The target is a ribosomal-protein-alanine N-acetyltransferase from Psychrobacter: MRRLRVKQSTEYDICSVTDASHDTDLVRQIANIEALIQPHDAWSQDSIASLLSQDSNHCWAVIEGSLKANVGDENEIKVVAYCLYSTVFETAEILRIGTHPKYQRQGLATCLLKPLIKHMPNKELERILLEVRADNHAAIALYKKMGFELIHTRIAYYSSPVCDALIMAYQDTNND

The starting design is a 78-residue minibinder: SAVEKAQEMKIKVIEKMAEVKNNPEGRDELIELAKSAIEEVKKMLDESDEGDRFLLRQVLRFLMFELVLVLQEMKQQQ

Co-folded model of the target and the binder:
Amino acid sequence: MRRLRVKQSTEYDICSVTDASHDTDLVRQIANIEALIQPHDAWSQDSIASLLSQDSNHCWAVIEGSLKANVGDENEIKVVAYCLYSTVFETAEILRIGTHPKYQRQGLATCLLKPLIKHMPNKELERILLEVRADNHAAIALYKKMGFELIHTRIAYYSSPVCDALIMAYQDTNND
Amino acid sequence: SAVEKAQEMKIKVIEKMAEVKNNPEGRDELIELAKSAIEEVKKMLDESDEGDRFLLRQVLRFLMFELVLVLQEMKQQQ
């Protein structure tokens, strides 16, 4: 389990969510966060499980309270952020990324994406693709800061409200 | 089923992607295959019940990303 330091006073862990049969509680918690942050397009526990049954799909979760939890106490593991992505050849496509409302603006999305970017050579990835609402200015600014660039716009792709979708890409460069 | 047919189309696109990696002459063929698969999956979405829609949307998303990527690669080679 990877240790992640987001703030000096708070420690989070990152864990792999492998499949619904082994990680049922984690998948349920992800679906609960989906219901909070995606009121018109929440992914259900069953939908997430069906995605994870495919070998090309991967999920990472940021966990609060997993390491050094007090034994015999109210030491429940809590998912606070997650990222689902798919790999085909040299491309990773971000399928979903979300952060629990109480934990937003603490850099947790960055903590999920940075390891993926850092390990692109080890995973033989040349690019990471993501899709974001054009009105999600905070996420767009974050992705640009991380090195993602706009490569395409799909006009009026989202609904509720109607909004363009920006397709952004992080490209691994040969000159690094 | 509709999901199975869509997954077969996704596999055909993936197989063509593998061919094109070493033979860029096939990119126009890949683009047309992806466009055709996109239109067919859109028809499946219009005709499918809600049980199949989630997975069909994910196949559609894959196909649309791949089309964008191939078109982006062609622009960068100019």

The site runs from a helical patch of the target around W43, S47 and L51 across strands bearing E93, L129, I151 and I167. The binder lays helix 3 along this surface, while helix 1 meets the target's F89 loop. All structures and binding effects here come from calculation, not experiment.

The first mutant, Q72W with E73K, comes out ahead in the prediction and becomes the working design. The binder's Q72 rested against target I151, and the larger indole reaches Q171 as well. Position 73 had no steady contact, and its lysine now sits near the like-charged target R127. The tryptophan's extra coverage seems the likelier benefit, though the two are not tested apart.

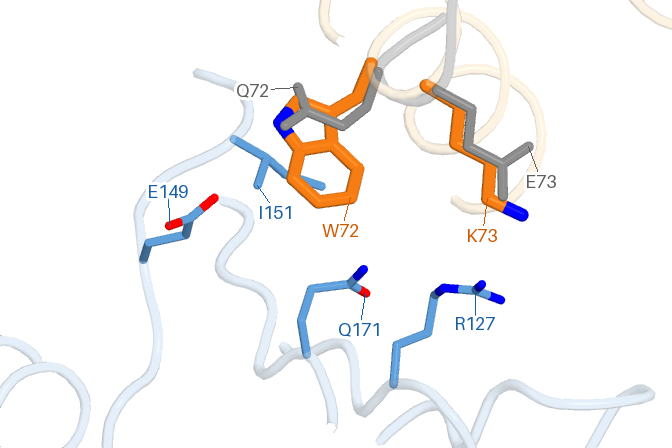
Q72W and E73K near target R127, I151 and Q171, with old side chains in gray, new ones in orange and target residues in blue. The close-ups each come from a single predicted structure, whose polar contacts are dashed; some don't hold up in repeat predictions, and the text doesn't count them.

With Q7S and F54K, predicted binding is much weaker. Binder Q7 only grazed target Q54, but F54 lay against the target's W43, S47 and L51. Lysine trades that packing for a hydrogen bond to the backbone of target A42, probably poor compensation for uncovering a largely hydrophobic patch.

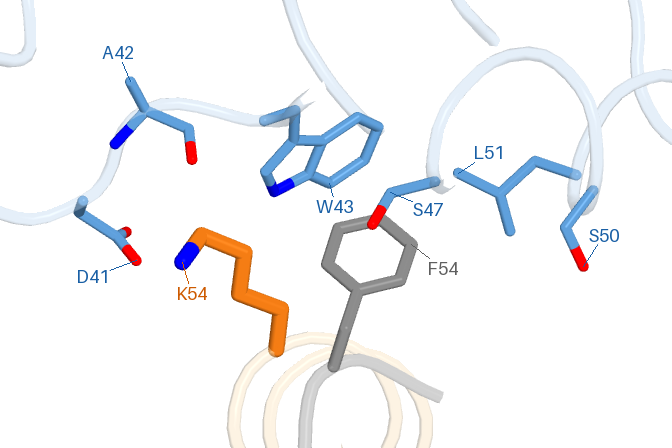
F54K beside target A42, W43, S47 and L51.

M64A with F65Y is disfavored by the calculation. Alanine hardly reaches target R154, which the methionine lay against. Tyrosine keeps most of the phenylalanine's neighbors and hydrogen-bonds to target E131, but loses L130. The new bond apparently does not repay the lost packing.

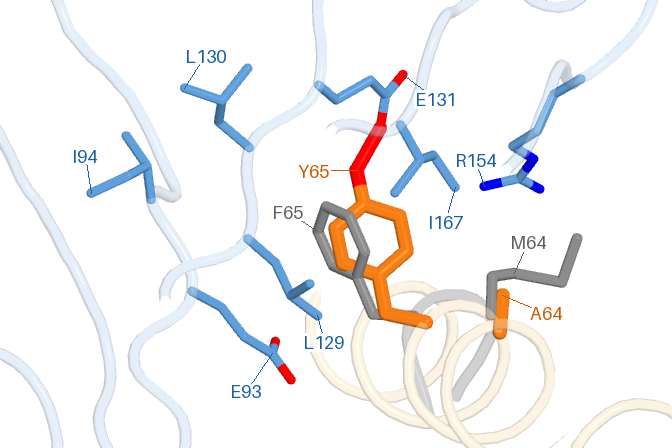
F65Y and M64A among target E93, L129, L130, E131, R154 and I167.

The pair I14F and V68H comes out behind in the prediction. Binder V68 fitted among target I151, H152 and I167; histidine hydrogen-bonds to H152 but leaves both isoleucines, which may prefer a nonpolar partner. F14 spreads from target F89 onto V88 and T91, while the pose shifts and binder M17 and A18 come off F89.

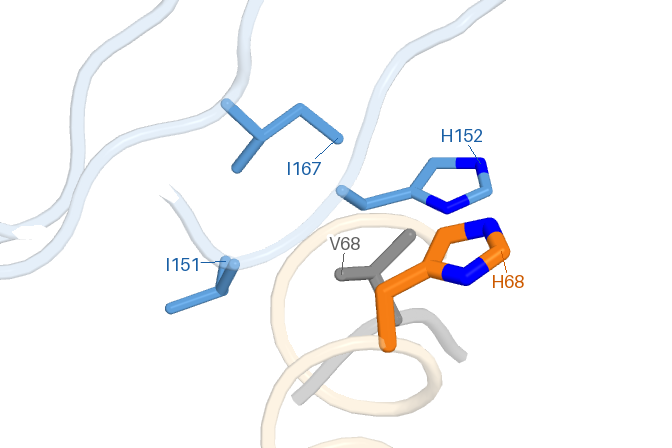
V68H next to target I151, H152 and I167.

Q58N with F62M is predicted to diminish binding sharply. The shorter asparagine holds target L51 but no longer reaches W43. Methionine gives up the ring's contact with target V88 and merely brushes S86 and E93. Both mutations loosen the packing of helix 3, so either could be responsible.

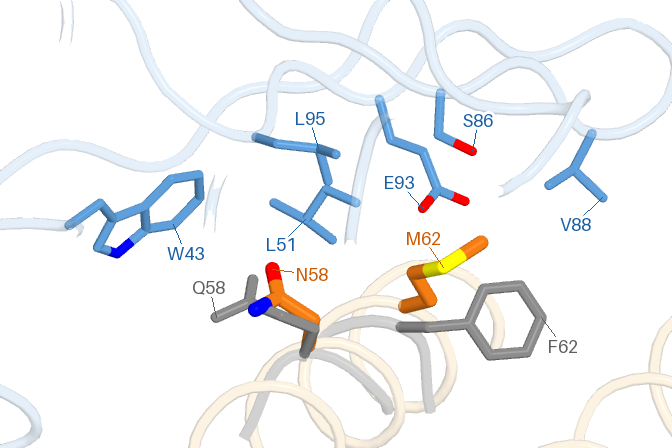
F62M and Q58N with target W43, L51, S86, V88 and E93.

Predicted binding is weaker for K10T with M17W. Threonine drops the lysine's faint contact with target Q54, and tryptophan lies against target R127 instead of F89, where the methionine sat. An indole is a reasonable neighbor for arginine, so the contacts offer no clear explanation.

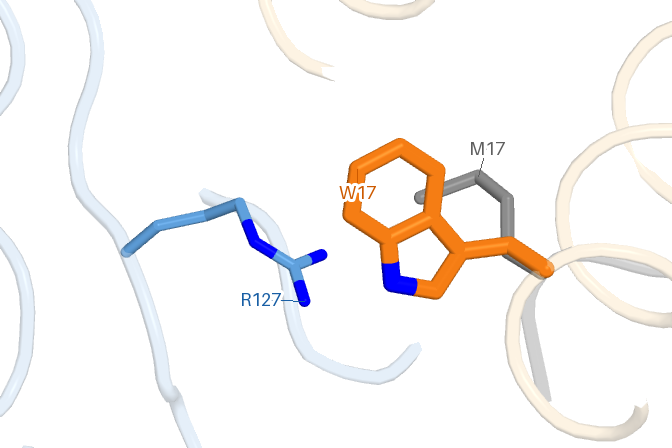
M17W near target R127, with the old binder superposed on the new pose.

The calculation disfavors Q58G with F65R. Glycine abandons target W43 and L51, and generally destabilizes a helix. Arginine forms a salt bridge with target E93 and stays against L129, but loses the phenylalanine's contacts with L130, E131 and I167. Charge pairing does not seem to make up for the packing given away.

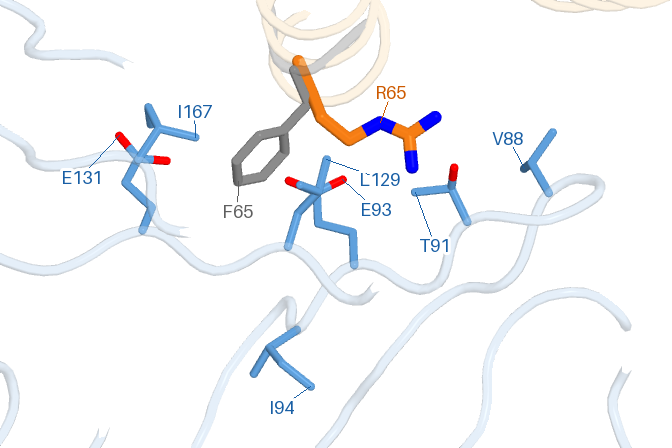
F65R among target E93, L129, E131 and I167.

K10H with E66Q comes out far behind in the prediction. On paper this is surprising, since binder E66 sat close to the like-charged target E93, and glutamine turns that into a hydrogen bond. Position 10 moves its glancing contact from target Q54 to V88 and E93. The cost may lie further along the binder, where M17 and A18 leave target F89 and K21 loses its salt bridge to E90.

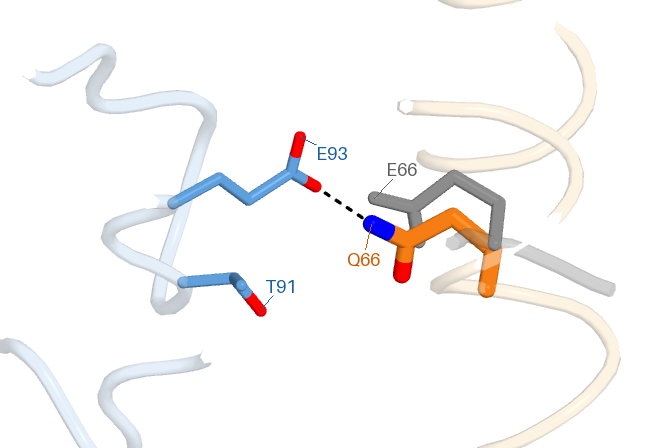
E66Q beside target T91 and E93.

V68I with W72Y leaves predicted binding essentially unchanged, and neither is kept. Isoleucine retains target I151 and H152, exchanging I167 for R154. Tyrosine stays on I151 and swaps the Q171 contact for a hydrogen bond to target E149. Both positions appear to tolerate conservative replacements, unless opposing effects cancel.

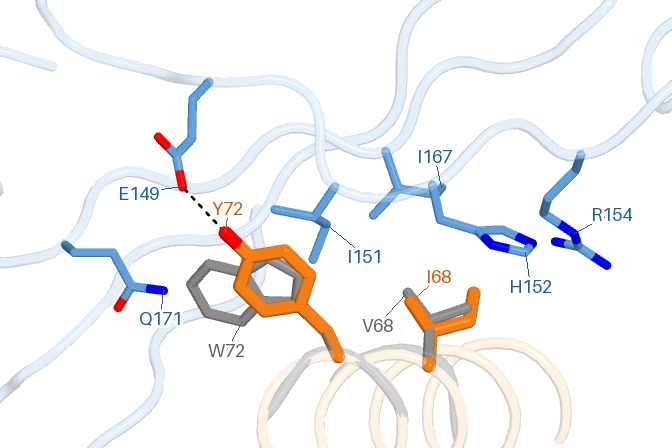
V68I and W72Y with target E149, I151, H152, R154, I167 and Q171.

I14Y with F65L is strongly disfavored by the calculation. Tyrosine adds target V88 to the isoleucine's F89 contact, though binder M17 leaves F89. Leucine still touches target E93, E131 and I167 but falls short of L129 and L130, suggesting that hydrophobicity alone cannot replace the ring's reach.

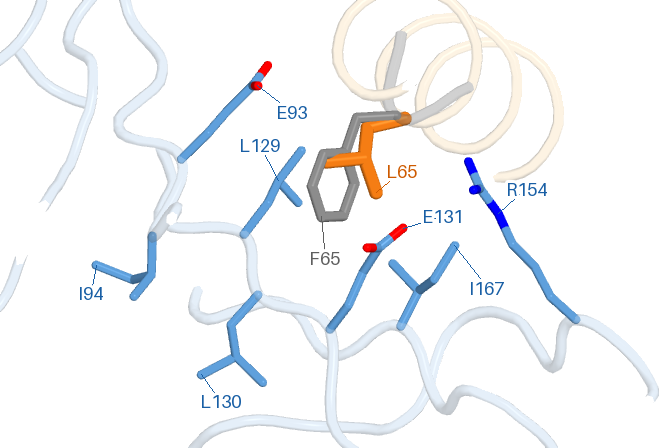
F65L among target E93, L129, L130, E131 and I167.

For F62I with E66G, predicted binding is far weaker. Isoleucine only skims target V88, which the phenylalanine covered, and glycine makes no steady contact, removing the charge next to target E93. Binder R61 also loses its hydrogen bond to the backbone of target I94. Both new residues are poorer helix formers, which may add to the cost.

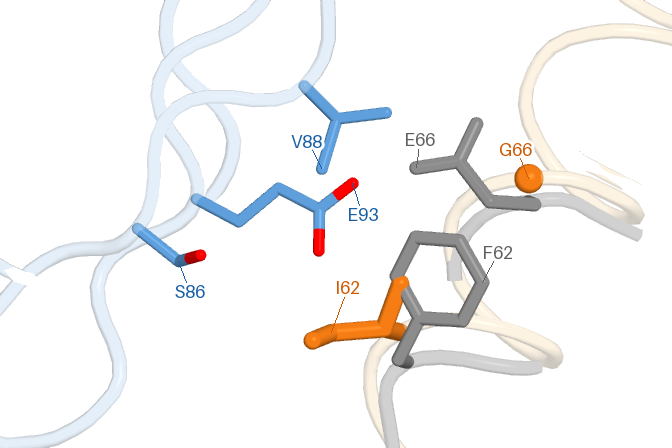
F62I and E66G near target S86, V88 and E93.

F54I with L69I is predicted to diminish binding greatly. Each isoleucine keeps its predecessor's target partners: W43, S47 and L51 for position 54, R127 and L129 for position 69. Those contacts therefore explain little. Beta-branching may disturb the seating of helix 3, since binder Q58 loses target W43 and F65 loses L130.

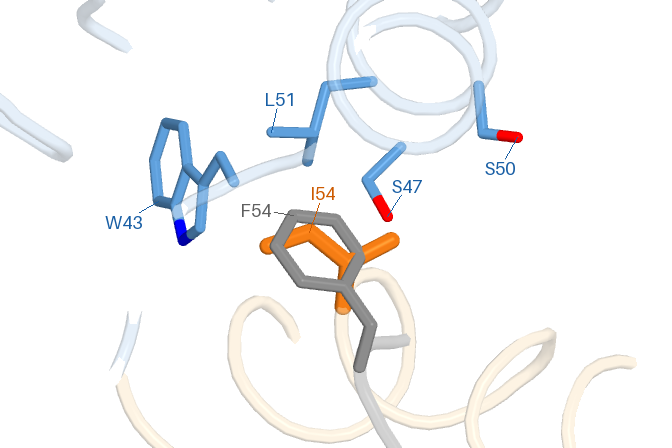
F54I against target W43, S47, S50 and L51.

The mutant with A18D and F62L falls well behind in the prediction. Binder A18 sat against target F89, whereas aspartate loses that contact and brings a negative charge close to E90, a probable repulsion. Leucine settles against target S86 and E93, leaving V88, where the phenylalanine lay.

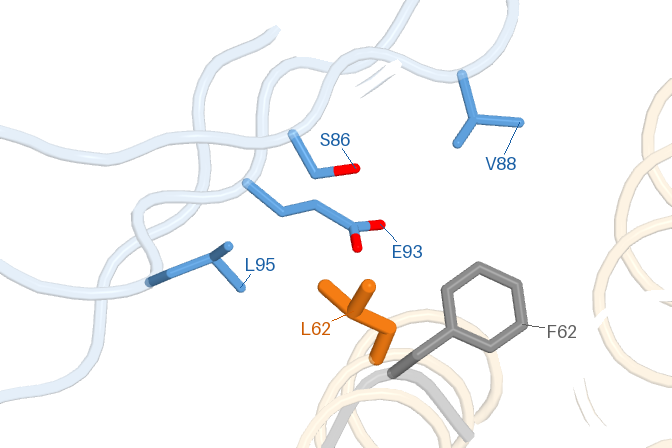
F62L with target S86, V88 and E93.

E66R with W72M is heavily disfavored by the calculation. Arginine replaces the like-charge pairing at target E93 with a salt bridge and lies against T91. Methionine keeps target I151 but not Q171, while binder F65 and V68 lose L130 and I167 respectively. That lost packing may outweigh the salt bridge.

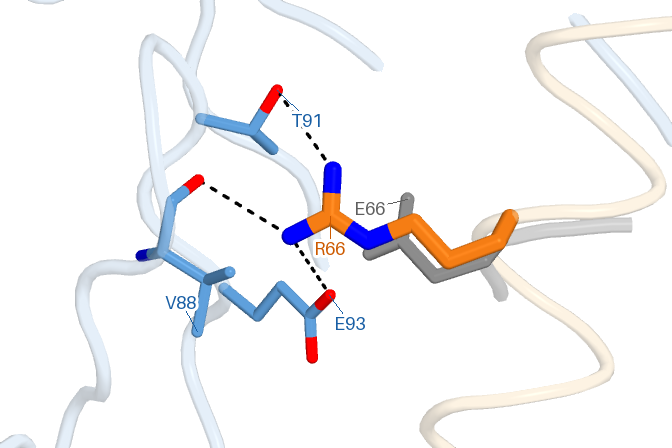
E66R beside target V88, T91 and E93.

I14E with L69Y is predicted to boost binding, and this becomes the working design. Where isoleucine touched only target F89, glutamate also meets V88, hydrogen-bonds to T91 and the E90 backbone, and forms a salt bridge with R127. Tyrosine keeps the leucine's contacts with target R127 and L129 and extends to I151, A169 and Q171, hydrogen-bonding to the last. The pose shifts, with binder M17 moving from F89 to R127 and E66 no longer crowding target E93. Both mutations add polar bonds without giving up their packing, and either could account for the gain.

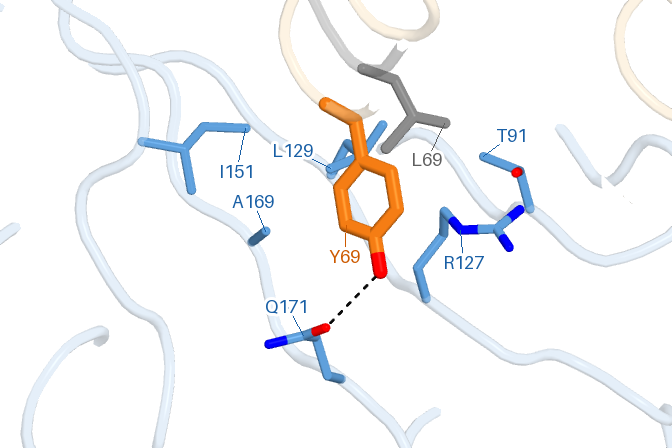
L69Y among target R127, L129, I151, A169 and Q171.

D28K with M64Y comes out about level in the prediction and is not carried forward. Position 28, on binder helix 2, makes no steady contact either way. Tyrosine keeps the methionine's contact with target R154, adds I167 and hydrogen-bonds to H152, yet these extra contacts bring no evident gain.

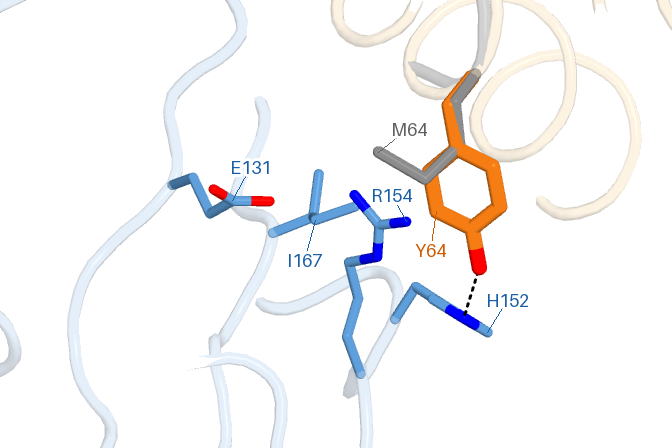
M64Y with target H152, R154 and I167.

The best design overall carries I14E, L69Y, Q72W and E73K. Its modelled interface is confident, and its predicted binding is much stronger than that of the starting design: SAVEKAQEMKIKVEEKMAEVKNNPEGRDELIELAKSAIEEVKKMLDESDEGDRFLLRQVLRFLMFELVYVLWKMKQQQ

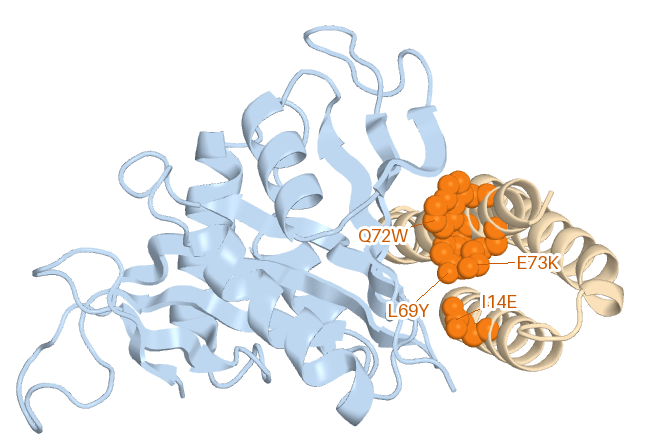
The whole final complex, with the target in pale blue, the binder in pale orange and side chains that differ from the start as orange spheres.

For this target, the predictions favor an aromatic face on binder helix 3, although paired mutations make each position's share an inference. F54 covers target W43 and L51, F62 covers V88, and F65 lies among L129, L130, E131 and I167; every mutant replacing one of these rings falls behind. Y69 and an aromatic residue at 72 extend that face over target I151 and Q171. Between the rings, the models favor glutamine at binder 58 to reach W43 and a compact nonpolar residue at 68, while methionine and tyrosine fare alike at 64.

Polar groups appear most useful when they accompany packing. Binder E14 pairs with target R127 and bonds to the F89 loop, K21 pairs with E90 and E126, and R61 engages E93 and the backbone of I94 and L95. Binder E66, which ends up hydrogen-bonded to target T91, seems best left alone, as no mutant that removes its charge is favored. The predictions argue against an acid at binder 18 beside target E90, against glycine or new beta-branched residues replacing the rings and leucine of helix 3, and above all against trading a well-seated ring for an isolated hydrogen bond or salt bridge.